The target was an archaeal protein containing the N-terminal domain of the TrmB family of transcription regulators, and the binder was a 65-residue minibinder. All structures and outcomes described here were computed, and none was measured in an experiment.

Target sequence: MAIQIRAIEELYVYLKQFGLTDYQAQGTAAVMILGKATAREVSKNTNIQMKHVHRTMQELGYFGLIETIETRPMLYIAKPDEVLERLIGMKEEKLEKLQSKREDLLGTIEDYQSSVKLTIEV

Starting binder sequence: SLEGLSGEEIHAAIIALSERAAADPELSGEKRKIARNIADLYRSIPPDTDAEYYASFYRRLEDFL

In silico complex, binder last:
């Protein structure tokens, strides 16, 4: 129990660096450590109240971090290697987008600087 | 800015952001699909009073999109 909760909290801190909300990082960490979890098991192992767990798990499913098995009760699955690959991939995509804008922004700045310089010299 | 908005107002803002993103041709098909799903989810649930969570989610969603 204590070792499991500690592992979830340590993973949670790491996952927040990927731009997840507090609930999303806690929920992802819990399902990754547990492997398969019900909403009740997620709530028990996190600070997420039961009334928020369903919404949080749906959000995570849409991001591709959690799989859902429609049993009674519903089961949430996270495979740690796939979750980390997805999160890293999302960060890589963001970095690539920022890098592609770098040259455009530099060109715009140079155009603006040239316009200001011409105005001042006149 | 989300400053001073209630949970209900931020809940509506999440829907508006998601619907705008779902229709944005500049976004990837994957991101547009995610945005559509988020909009549908939030339209299907009543707003609650957790303004802090909604604001956190709005900012994360805005950055992701």
């Amino acid at each position: 129990m204590a070792i499991q909760i500690r592992a979830i909290e340590e993973l949670y801190v790491y996952l927040k660096q990927f731009g997840l909300t507090d609930y999303q990082a806690q929920g992802t960490a819990a399902v990754m450590i547990l492997g398969k979890a019900t909403a009740r098991e997620v709530s028990k192992n996190t600070n997420i109240q039961m009334k928020h767990v369903h919404r949080t798990m749906q959000e995570l499913g849409y991001f591709g971090l959690i799989e859902t098995i429609e049993t009674r009760p519903m089961l949430y699955i996270a495979k740690p290697d796939e979750v980390l690959e997805r999160l890293i991939g999302m960060k890589e995509e963001k970095l690539e987008k920022l890098q592609s804008k770098r040259e455009d922004l530099l060109g715009t700045i140079e155009d603006y600087q040239s316009s200001v310089k011409l105005t001042i010299e006149v | 800015s989300l400053e001073g908005l209630s949970g209900e107002e931020i809940h509506a803002a999440i829907i508006a952001l998601s619907e705008r993103a779902a229709a944005d041709p500049e976004l990837s098909g994957e991101k547009r699909k995610i945005a559509r799903n988020i909009a549908d989810l939030y339209r299907s649930i009543p707003p609650d009073t957790d303004a802090e969570y909604y604001a956190s989610f709005y900012r994360r969603l805005e950055d992701f999109l």

The site was mostly helical. It included the target's hydrophobic Tyr62, Phe63 and Met90, the charged Arg55, Glu59 and Arg86, and a loop from Gly19 to Thr21. The binder faced it with its second and third helices. Each variant was built on, and compared with, the best design so far, called the template.

## Variant 1: positions 35 and 53

Methionine was put in place of the binder's Ala35, and isoleucine in place of Tyr53. Ala35, in the second helix, had no lasting contact with the target. Tyr53, in the third, hydrogen-bonded to the target's Thr21 and Glu59 and lay against Thr21, Tyr23 and Arg55.

The variant ranked better and became the template. Ile53 rested on the target's Tyr23 and His52, while Met35 made no persistent contact. Nonpolar packing on those rings may have helped, but the effects of the two substitutions could not be separated.

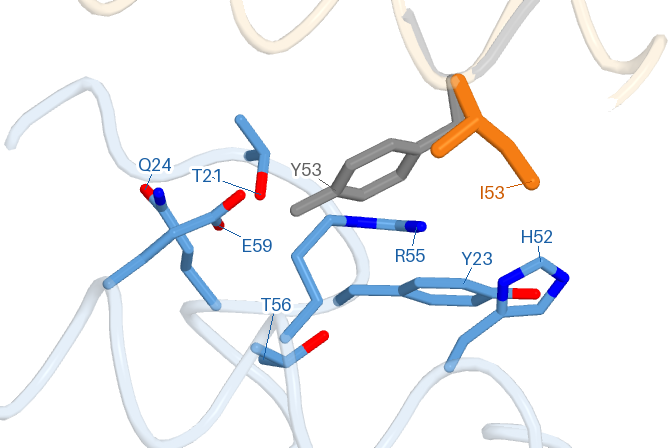
Isoleucine (orange) in place of Tyr53 (gray), with target residues in blue, including Thr21, Tyr23, His52 and Glu59. Dashes in these pictures mark polar contacts in a single prediction; the text goes by what most predictions agree on, which may be fewer bonds.

## Variant 2: position 53

Threonine went in place of the binder's Ile53, which touched the target's Tyr23 and His52.

Predicted affinity fell. Thr53 kept only the Tyr23 contact. The smaller side chain probably gave up packing without gaining a hydrogen bond in return.

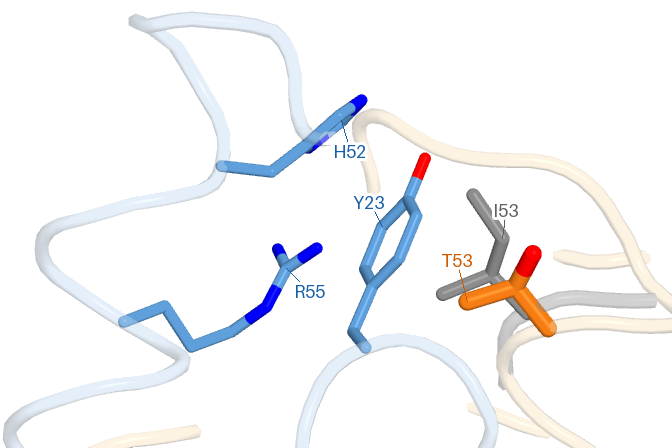
Threonine in place of Ile53, with the target's Tyr23, His52 and Arg55.

## Variant 3: position 42

This variant had phenylalanine in place of Tyr42, a second-helix residue that lay against the target's Arg55 and hydrogen-bonded to Glu59.

The substitution was predicted to be strongly deleterious, and the binder could no longer be placed reliably on the target. Since only a hydroxyl had been removed, its bond to Glu59 was probably an important anchor.

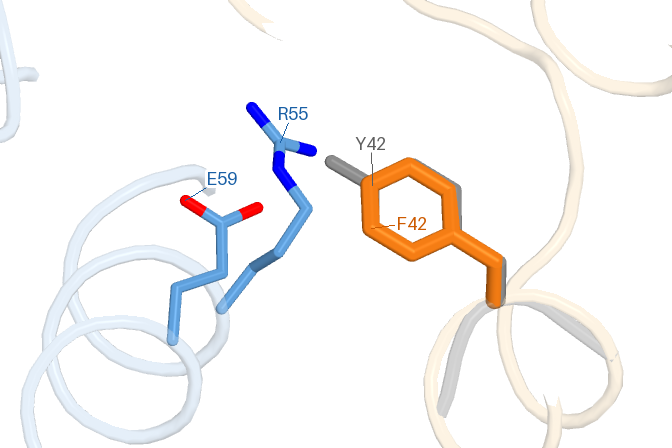
Phenylalanine in place of Tyr42, overlaid on the template's pose, with the target's Arg55 and Glu59.

## Variant 4: positions 37 and 60

Leucine in place of Asn37 was combined with serine in place of Arg60. From the second helix, Asn37 touched the target's Tyr62; from the third, Arg60 lay along Leu20 and Thr21.

The pair ranked far worse. Leu37 still met Tyr62, but Ser60 only grazed the target's Gly19, Thr21 and Gln24. Serine may have been too short to cover the loop, although the leucine could also have contributed.

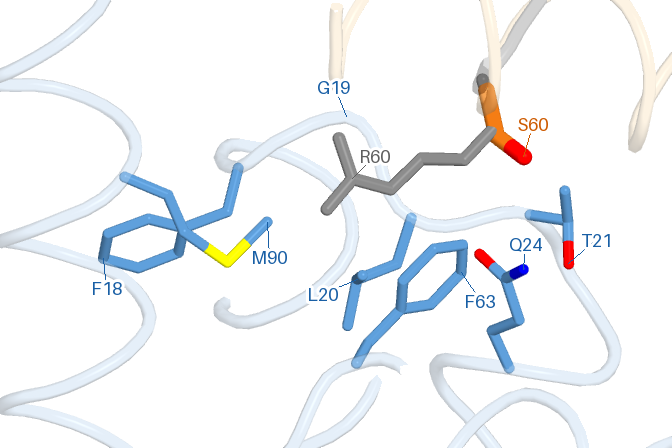
Serine in place of Arg60, with the target's Gly19, Leu20, Thr21 and Gln24.

## Variant 5: position 60

Phenylalanine was tried in place of the binder's Arg60, which rested on the target's Leu20 and Thr21.

This was predicted to stabilize the complex, and the variant became the template. Phe60 packed against the target's Leu20, Gln24 and Phe63. The binder's Met35 also reached Phe63, and its Lys31 formed a salt bridge with the target's Glu93, though close to the like-charged Lys97. An uncharged side chain probably suited this largely nonpolar patch better than arginine did.

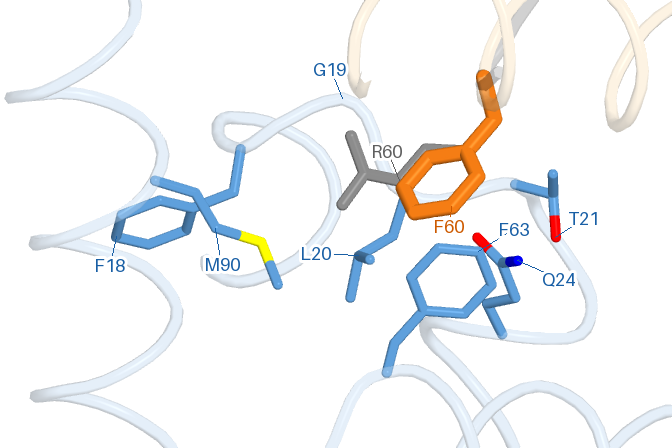
Phenylalanine in place of Arg60, with the target's Leu20, Gln24 and Phe63.

## Variant 6: position 63

Glutamate was placed in the third helix in place of Asp63, which only brushed the target's Lys91 and Lys94.

The substitution was predicted to be neutral, and the template was kept. The longer Glu63 formed a salt bridge with Lys91, but the binder lost hydrogen bonds from Thr49 to the target's Arg55 and from the Leu65 backbone to Lys97. These changes may have offset one another.

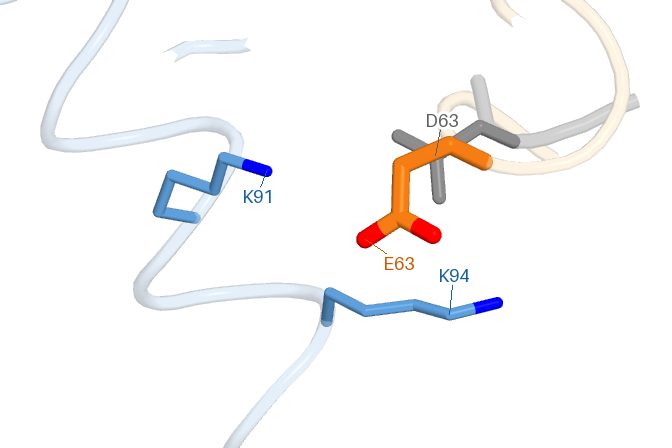
Glutamate in place of Asp63, with the target's Lys91 and Lys94.

## Variant 7: position 38

Methionine took the place of Ile38, which sat in the second helix against the target's Tyr62 and Phe63.

The variant ranked worse, even though Met38 kept both contacts and also reached Glu59. Lost packing at this position was therefore no explanation. A longer, more flexible side chain may have fitted the space less well.

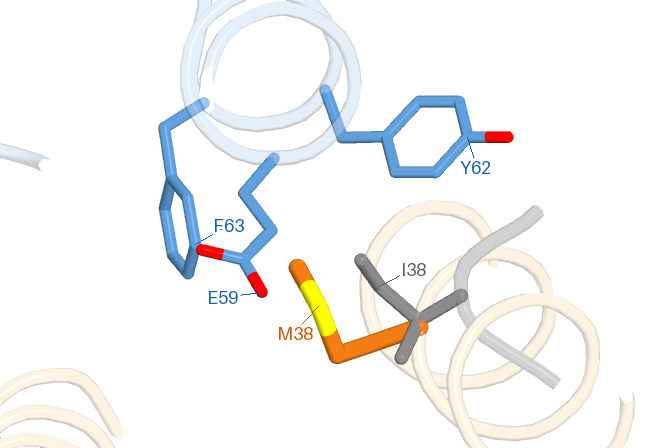
Methionine in place of Ile38, with the target's Glu59, Tyr62 and Phe63.

## Variant 8: position 57

Leucine was introduced in place of Phe57, whose ring extended from the third helix to the target's Thr21, Glu59 and Phe63.

The change was predicted to destabilize the complex. Leu57 touched only Thr21, and the binder's Thr49 lost its contacts with the target's His52 and Arg55. Leucine was apparently too small to span the distance between the target's loop and the helix carrying Phe63.

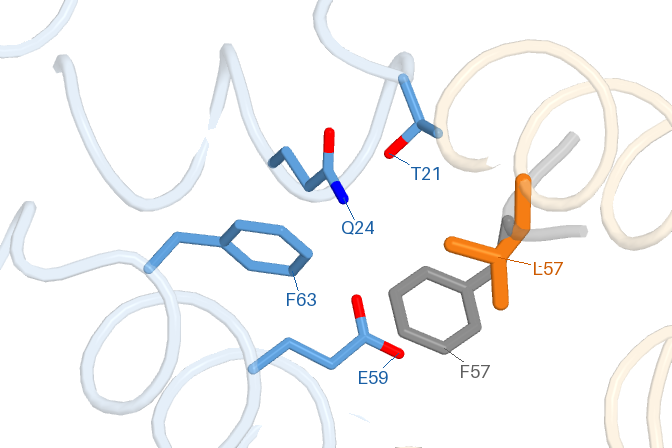
Leucine in place of Phe57, with the target's Thr21, Gln24, Glu59 and Phe63.

## Variant 9: position 60

The binder received glutamine in place of Phe60, which contacted the target's Leu20, Gln24 and Phe63.

Predicted affinity was about the same, so the template stayed. Gln60 lay against Thr21 and Phe63 and hydrogen-bonded to Gln24, while several contacts made by the binder's second helix disappeared. The position evidently did not require a ring, perhaps because a hydrogen bond could compensate.

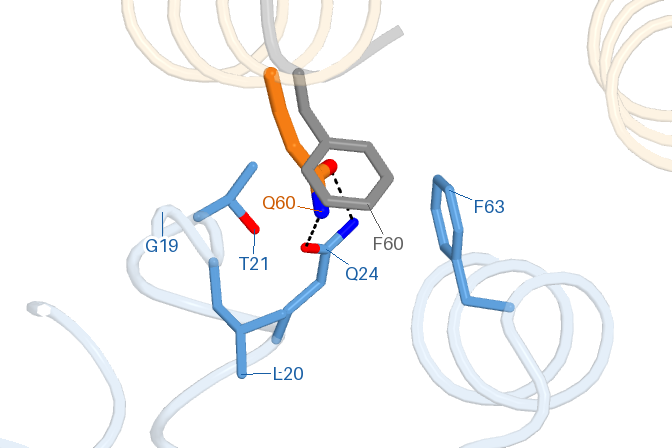
Glutamine in place of Phe60, with the target's Leu20, Thr21, Gln24 and Phe63.

## Variant 10: positions 31 and 34

The second helix carried histidine in place of Lys31 and serine in place of Ile34. Lys31 had paired with the target's Glu93, near Lys97, and Ile34 had covered Tyr62 and Phe63.

Together they were predicted to be deleterious. His31 hydrogen-bonded to Glu93 and Ser34 to the backbone of Tyr62, but the salt bridge from the binder's Glu30 to the target's Arg86 was lost. The new hydrogen bonds probably did not make up for the missing packing and ion pairs; neither substitution was tested alone.

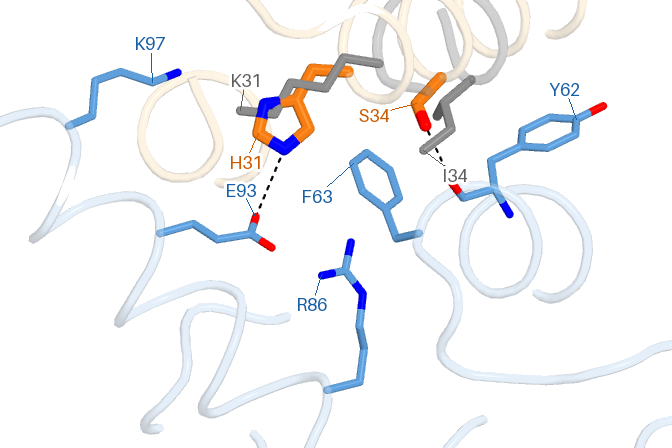
Histidine in place of Lys31 and serine in place of Ile34, with the target's Tyr62, Phe63, Arg86 and Glu93.

## Variant 11: position 53

Glutamate was put in place of the binder's Ile53, which in this template touched only the target's Tyr23.

Predicted affinity rose, and the variant became the template. Glu53 packed against Thr21 and Tyr23 and hydrogen-bonded to Thr21 and to the backbone of Asp22 and Tyr23. Backbone NH groups at the start of a helix are good partners for a carboxylate, and such bonds probably outweighed repulsion from the target's Asp22. Threonine, being shorter, had made none of them.

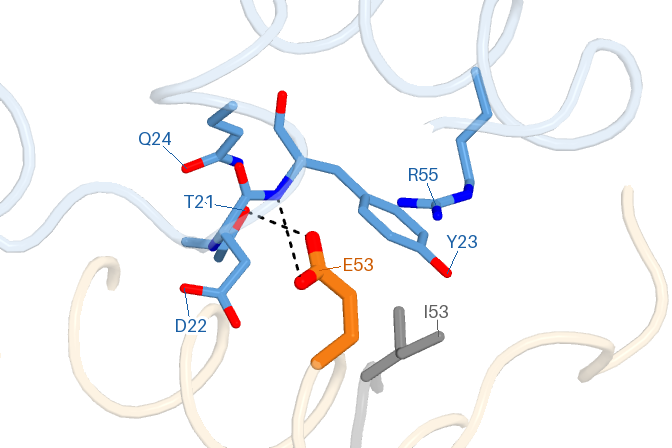
Glutamate in place of Ile53, with the target's Thr21, Asp22 and Tyr23.

## Variant 12: position 60

Leucine went in place of the binder's Phe60, which now lay on the target's Gly19, Leu20 and Phe63.

The variant ranked about level with the template and was not adopted. Leu60 retained Gly19 and Leu20 but lost Phe63. Along with the glutamine result, this suggested that various uncharged side chains could serve if they were large enough to cover the loop.

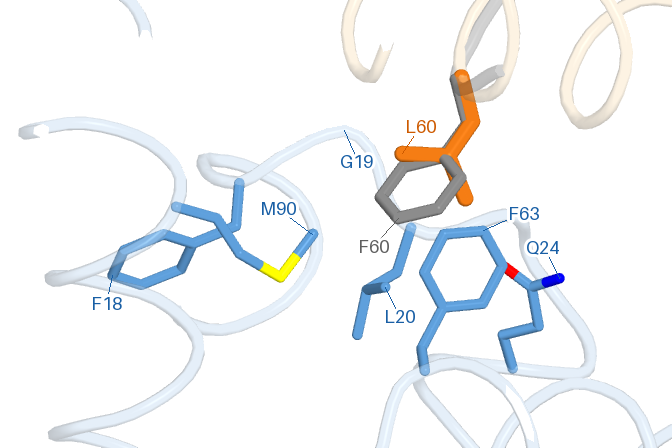
Leucine in place of Phe60, with the target's Gly19, Leu20 and Phe63.

## Variant 13: position 41

Phenylalanine was tried in place of Leu41, a second-helix residue touching the target's Gln58 and Tyr62.

The predicted effect was neutral, leaving the template unchanged. Phe41 kept both partners and added His54 and Arg55, and the binder's Asp48 formed a salt bridge with Arg55. There seemed to be room for a ring, but the extra contacts brought no evident gain.

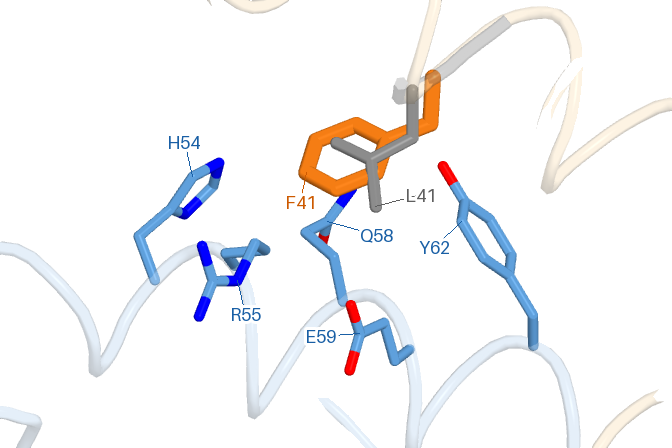
Phenylalanine in place of Leu41, with the target's His54, Arg55, Gln58 and Tyr62.

## Variant 14: positions 34 and 57

This binder had tryptophan in place of Ile34 and asparagine in place of Phe57. Ile34 had contacted the target's Tyr62 and Phe63, and Phe57 had contacted Thr21, Gln24, Glu59 and Phe63.

Predicted affinity fell sharply. Trp34 lay against Tyr62 and Arg86 and bonded to the Tyr62 backbone, while Asn57 only hydrogen-bonded to Glu59. Neither touched Phe63, and the binder's Glu53 lost its hold on Thr21. Removing the ring at position 57 probably contributed, as it had with leucine, but tryptophan's share was unknown.

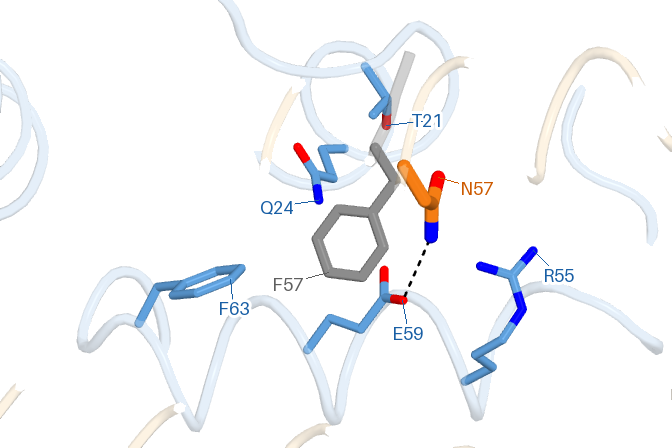
Asparagine in place of Phe57, with the target's Thr21, Gln24, Glu59 and Phe63.

## Variant 15: position 62

Phenylalanine was introduced in place of Glu62, a third-helix residue in only marginal contact with the target's Lys94.

The ranking hardly moved, and the template was retained. Phe62 likewise just skimmed Lys94, so the position was probably too peripheral for its chemistry to matter much.

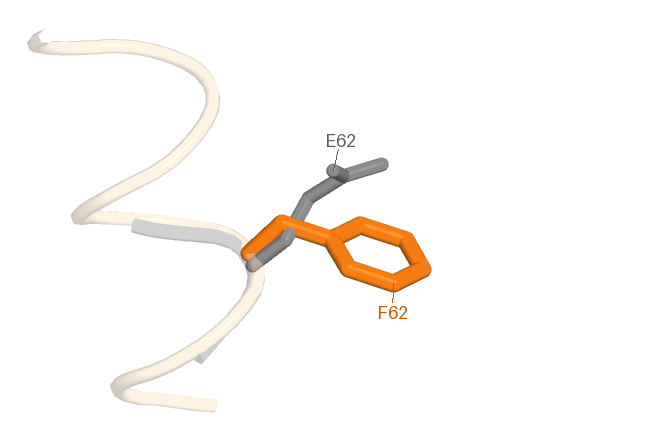
Phenylalanine in place of Glu62, with no target residue near enough to be shown.

## Variant 16: position 56

Asparagine took the place of Ser56, which rested on the target's Thr21 from the third helix.

This was predicted to be neutral and was not carried forward. Asn56 made the same contact, and its amide apparently found no new hydrogen-bonding partner on the target.

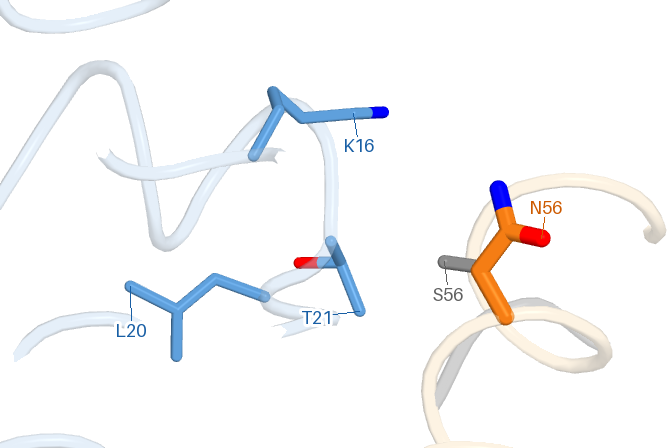
Asparagine in place of Ser56, with the target's Lys16, Leu20 and Thr21.

## Variant 17: positions 38 and 57

Phenylalanine in place of Ile38 was paired with tyrosine in place of Phe57. Both original residues touched the target's Phe63; Ile38 also met Tyr62, and Phe57 met Thr21, Gln24 and Glu59.

The combination ranked worse. Phe38 exchanged Tyr62 for Glu59, and Tyr57 gained a hydrogen bond to Arg55 but lost Phe63. The bond from the binder's Glu53 to Thr21 also disappeared. Enlarging both residues may have crowded the middle of the interface, though either could have been responsible.

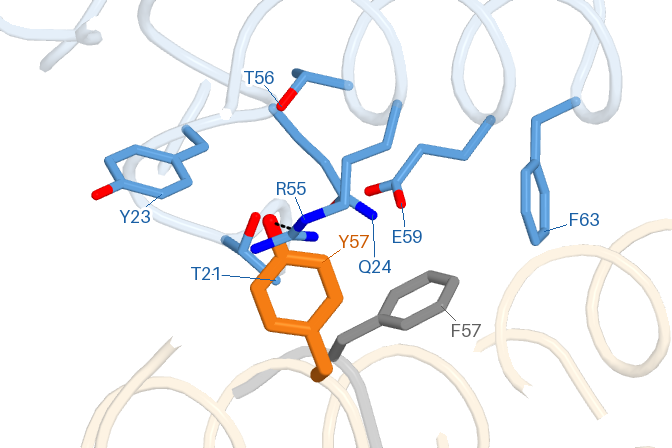
Tyrosine in place of Phe57, with the target's Thr21, Gln24, Arg55, Glu59 and Phe63.

## Variant 18: position 38

Valine was put in place of the binder's Ile38, which packed against the target's Tyr62 and Phe63.

Predicted affinity was essentially unchanged, and the template stood. Val38 kept only the Phe63 contact. Given the poorer result with methionine, a compact, branched shape seemed to matter more than reach.

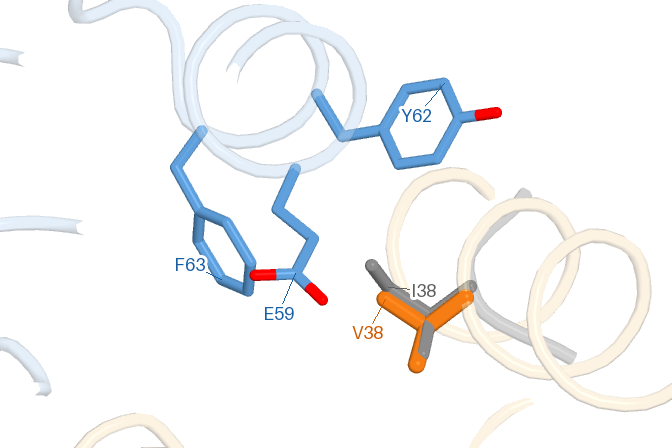
Valine in place of Ile38, with the target's Glu59, Tyr62 and Phe63.

## Variant 19: position 64

Tyrosine went in place of Phe64, which lay at the end of the third helix against the target's Phe63 and Met90.

The variant ranked about the same and did not replace the template. Tyr64 preserved both contacts, suggesting that the ring did the work and the hydroxyl was merely tolerated.

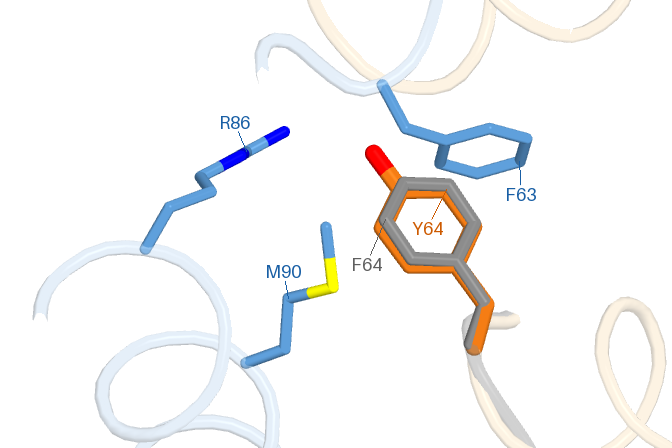
Tyrosine in place of Phe64, with the target's Phe63, Arg86 and Met90.

## The final design

The best design was variant 11, with methionine in place of Ala35, glutamate in place of Tyr53 and phenylalanine in place of Arg60. It ranked far better than the starting binder, and its interface was predicted with confidence.

Final binder sequence: SLEGLSGEEIHAAIIALSERAAADPELSGEKRKIMRNIADLYRSIPPDTDAEEYASFYRFLEDFL

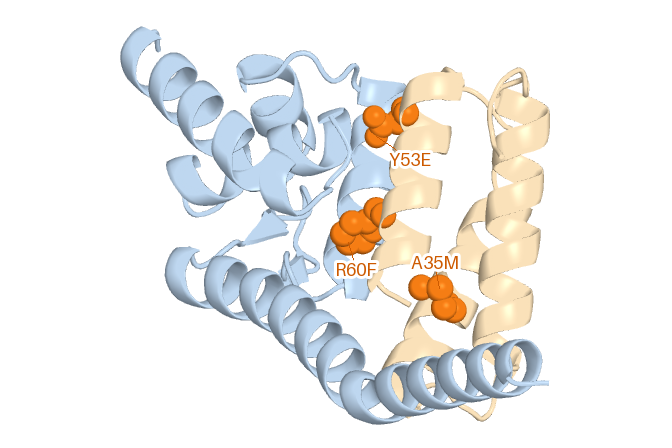
The final complex, with the target in pale blue, the binder in pale orange and the side chains that differ from the start as orange spheres.

## What the target wanted from a binder

The predictions favored nonpolar cover for the target's Tyr62, Phe63 and Met90, supplied by binder positions 34, 35, 38, 41, 57, 60 and 64. Phenylalanine was preferred at 57, and compact isoleucine or valine at 38. Position 60 did best with a sizeable uncharged residue, whether phenylalanine, leucine or glutamine. Positions 41 and 64 accepted phenylalanine and tyrosine, respectively.

Two polar anchors stood out: Tyr42, bonded to the target's Glu59 and Arg55, and Glu53, bonded to Thr21 and the backbone just beyond it. Salt bridges from the binder's Glu30, Lys31 and Asp63 to the target's Arg86, Glu93 and Lys91 lined the edge, though their individual value was not established. The substitutions tried at 56, 62 and 63 made little difference.

The predictions disfavored removing the Tyr42 hydroxyl, shrinking Phe57, lengthening Ile38 and placing threonine at 53. Serine at 60, and serine or tryptophan at 34, were also suspect, but appeared only in paired substitutions. Additional contacts alone did not reliably raise predicted affinity.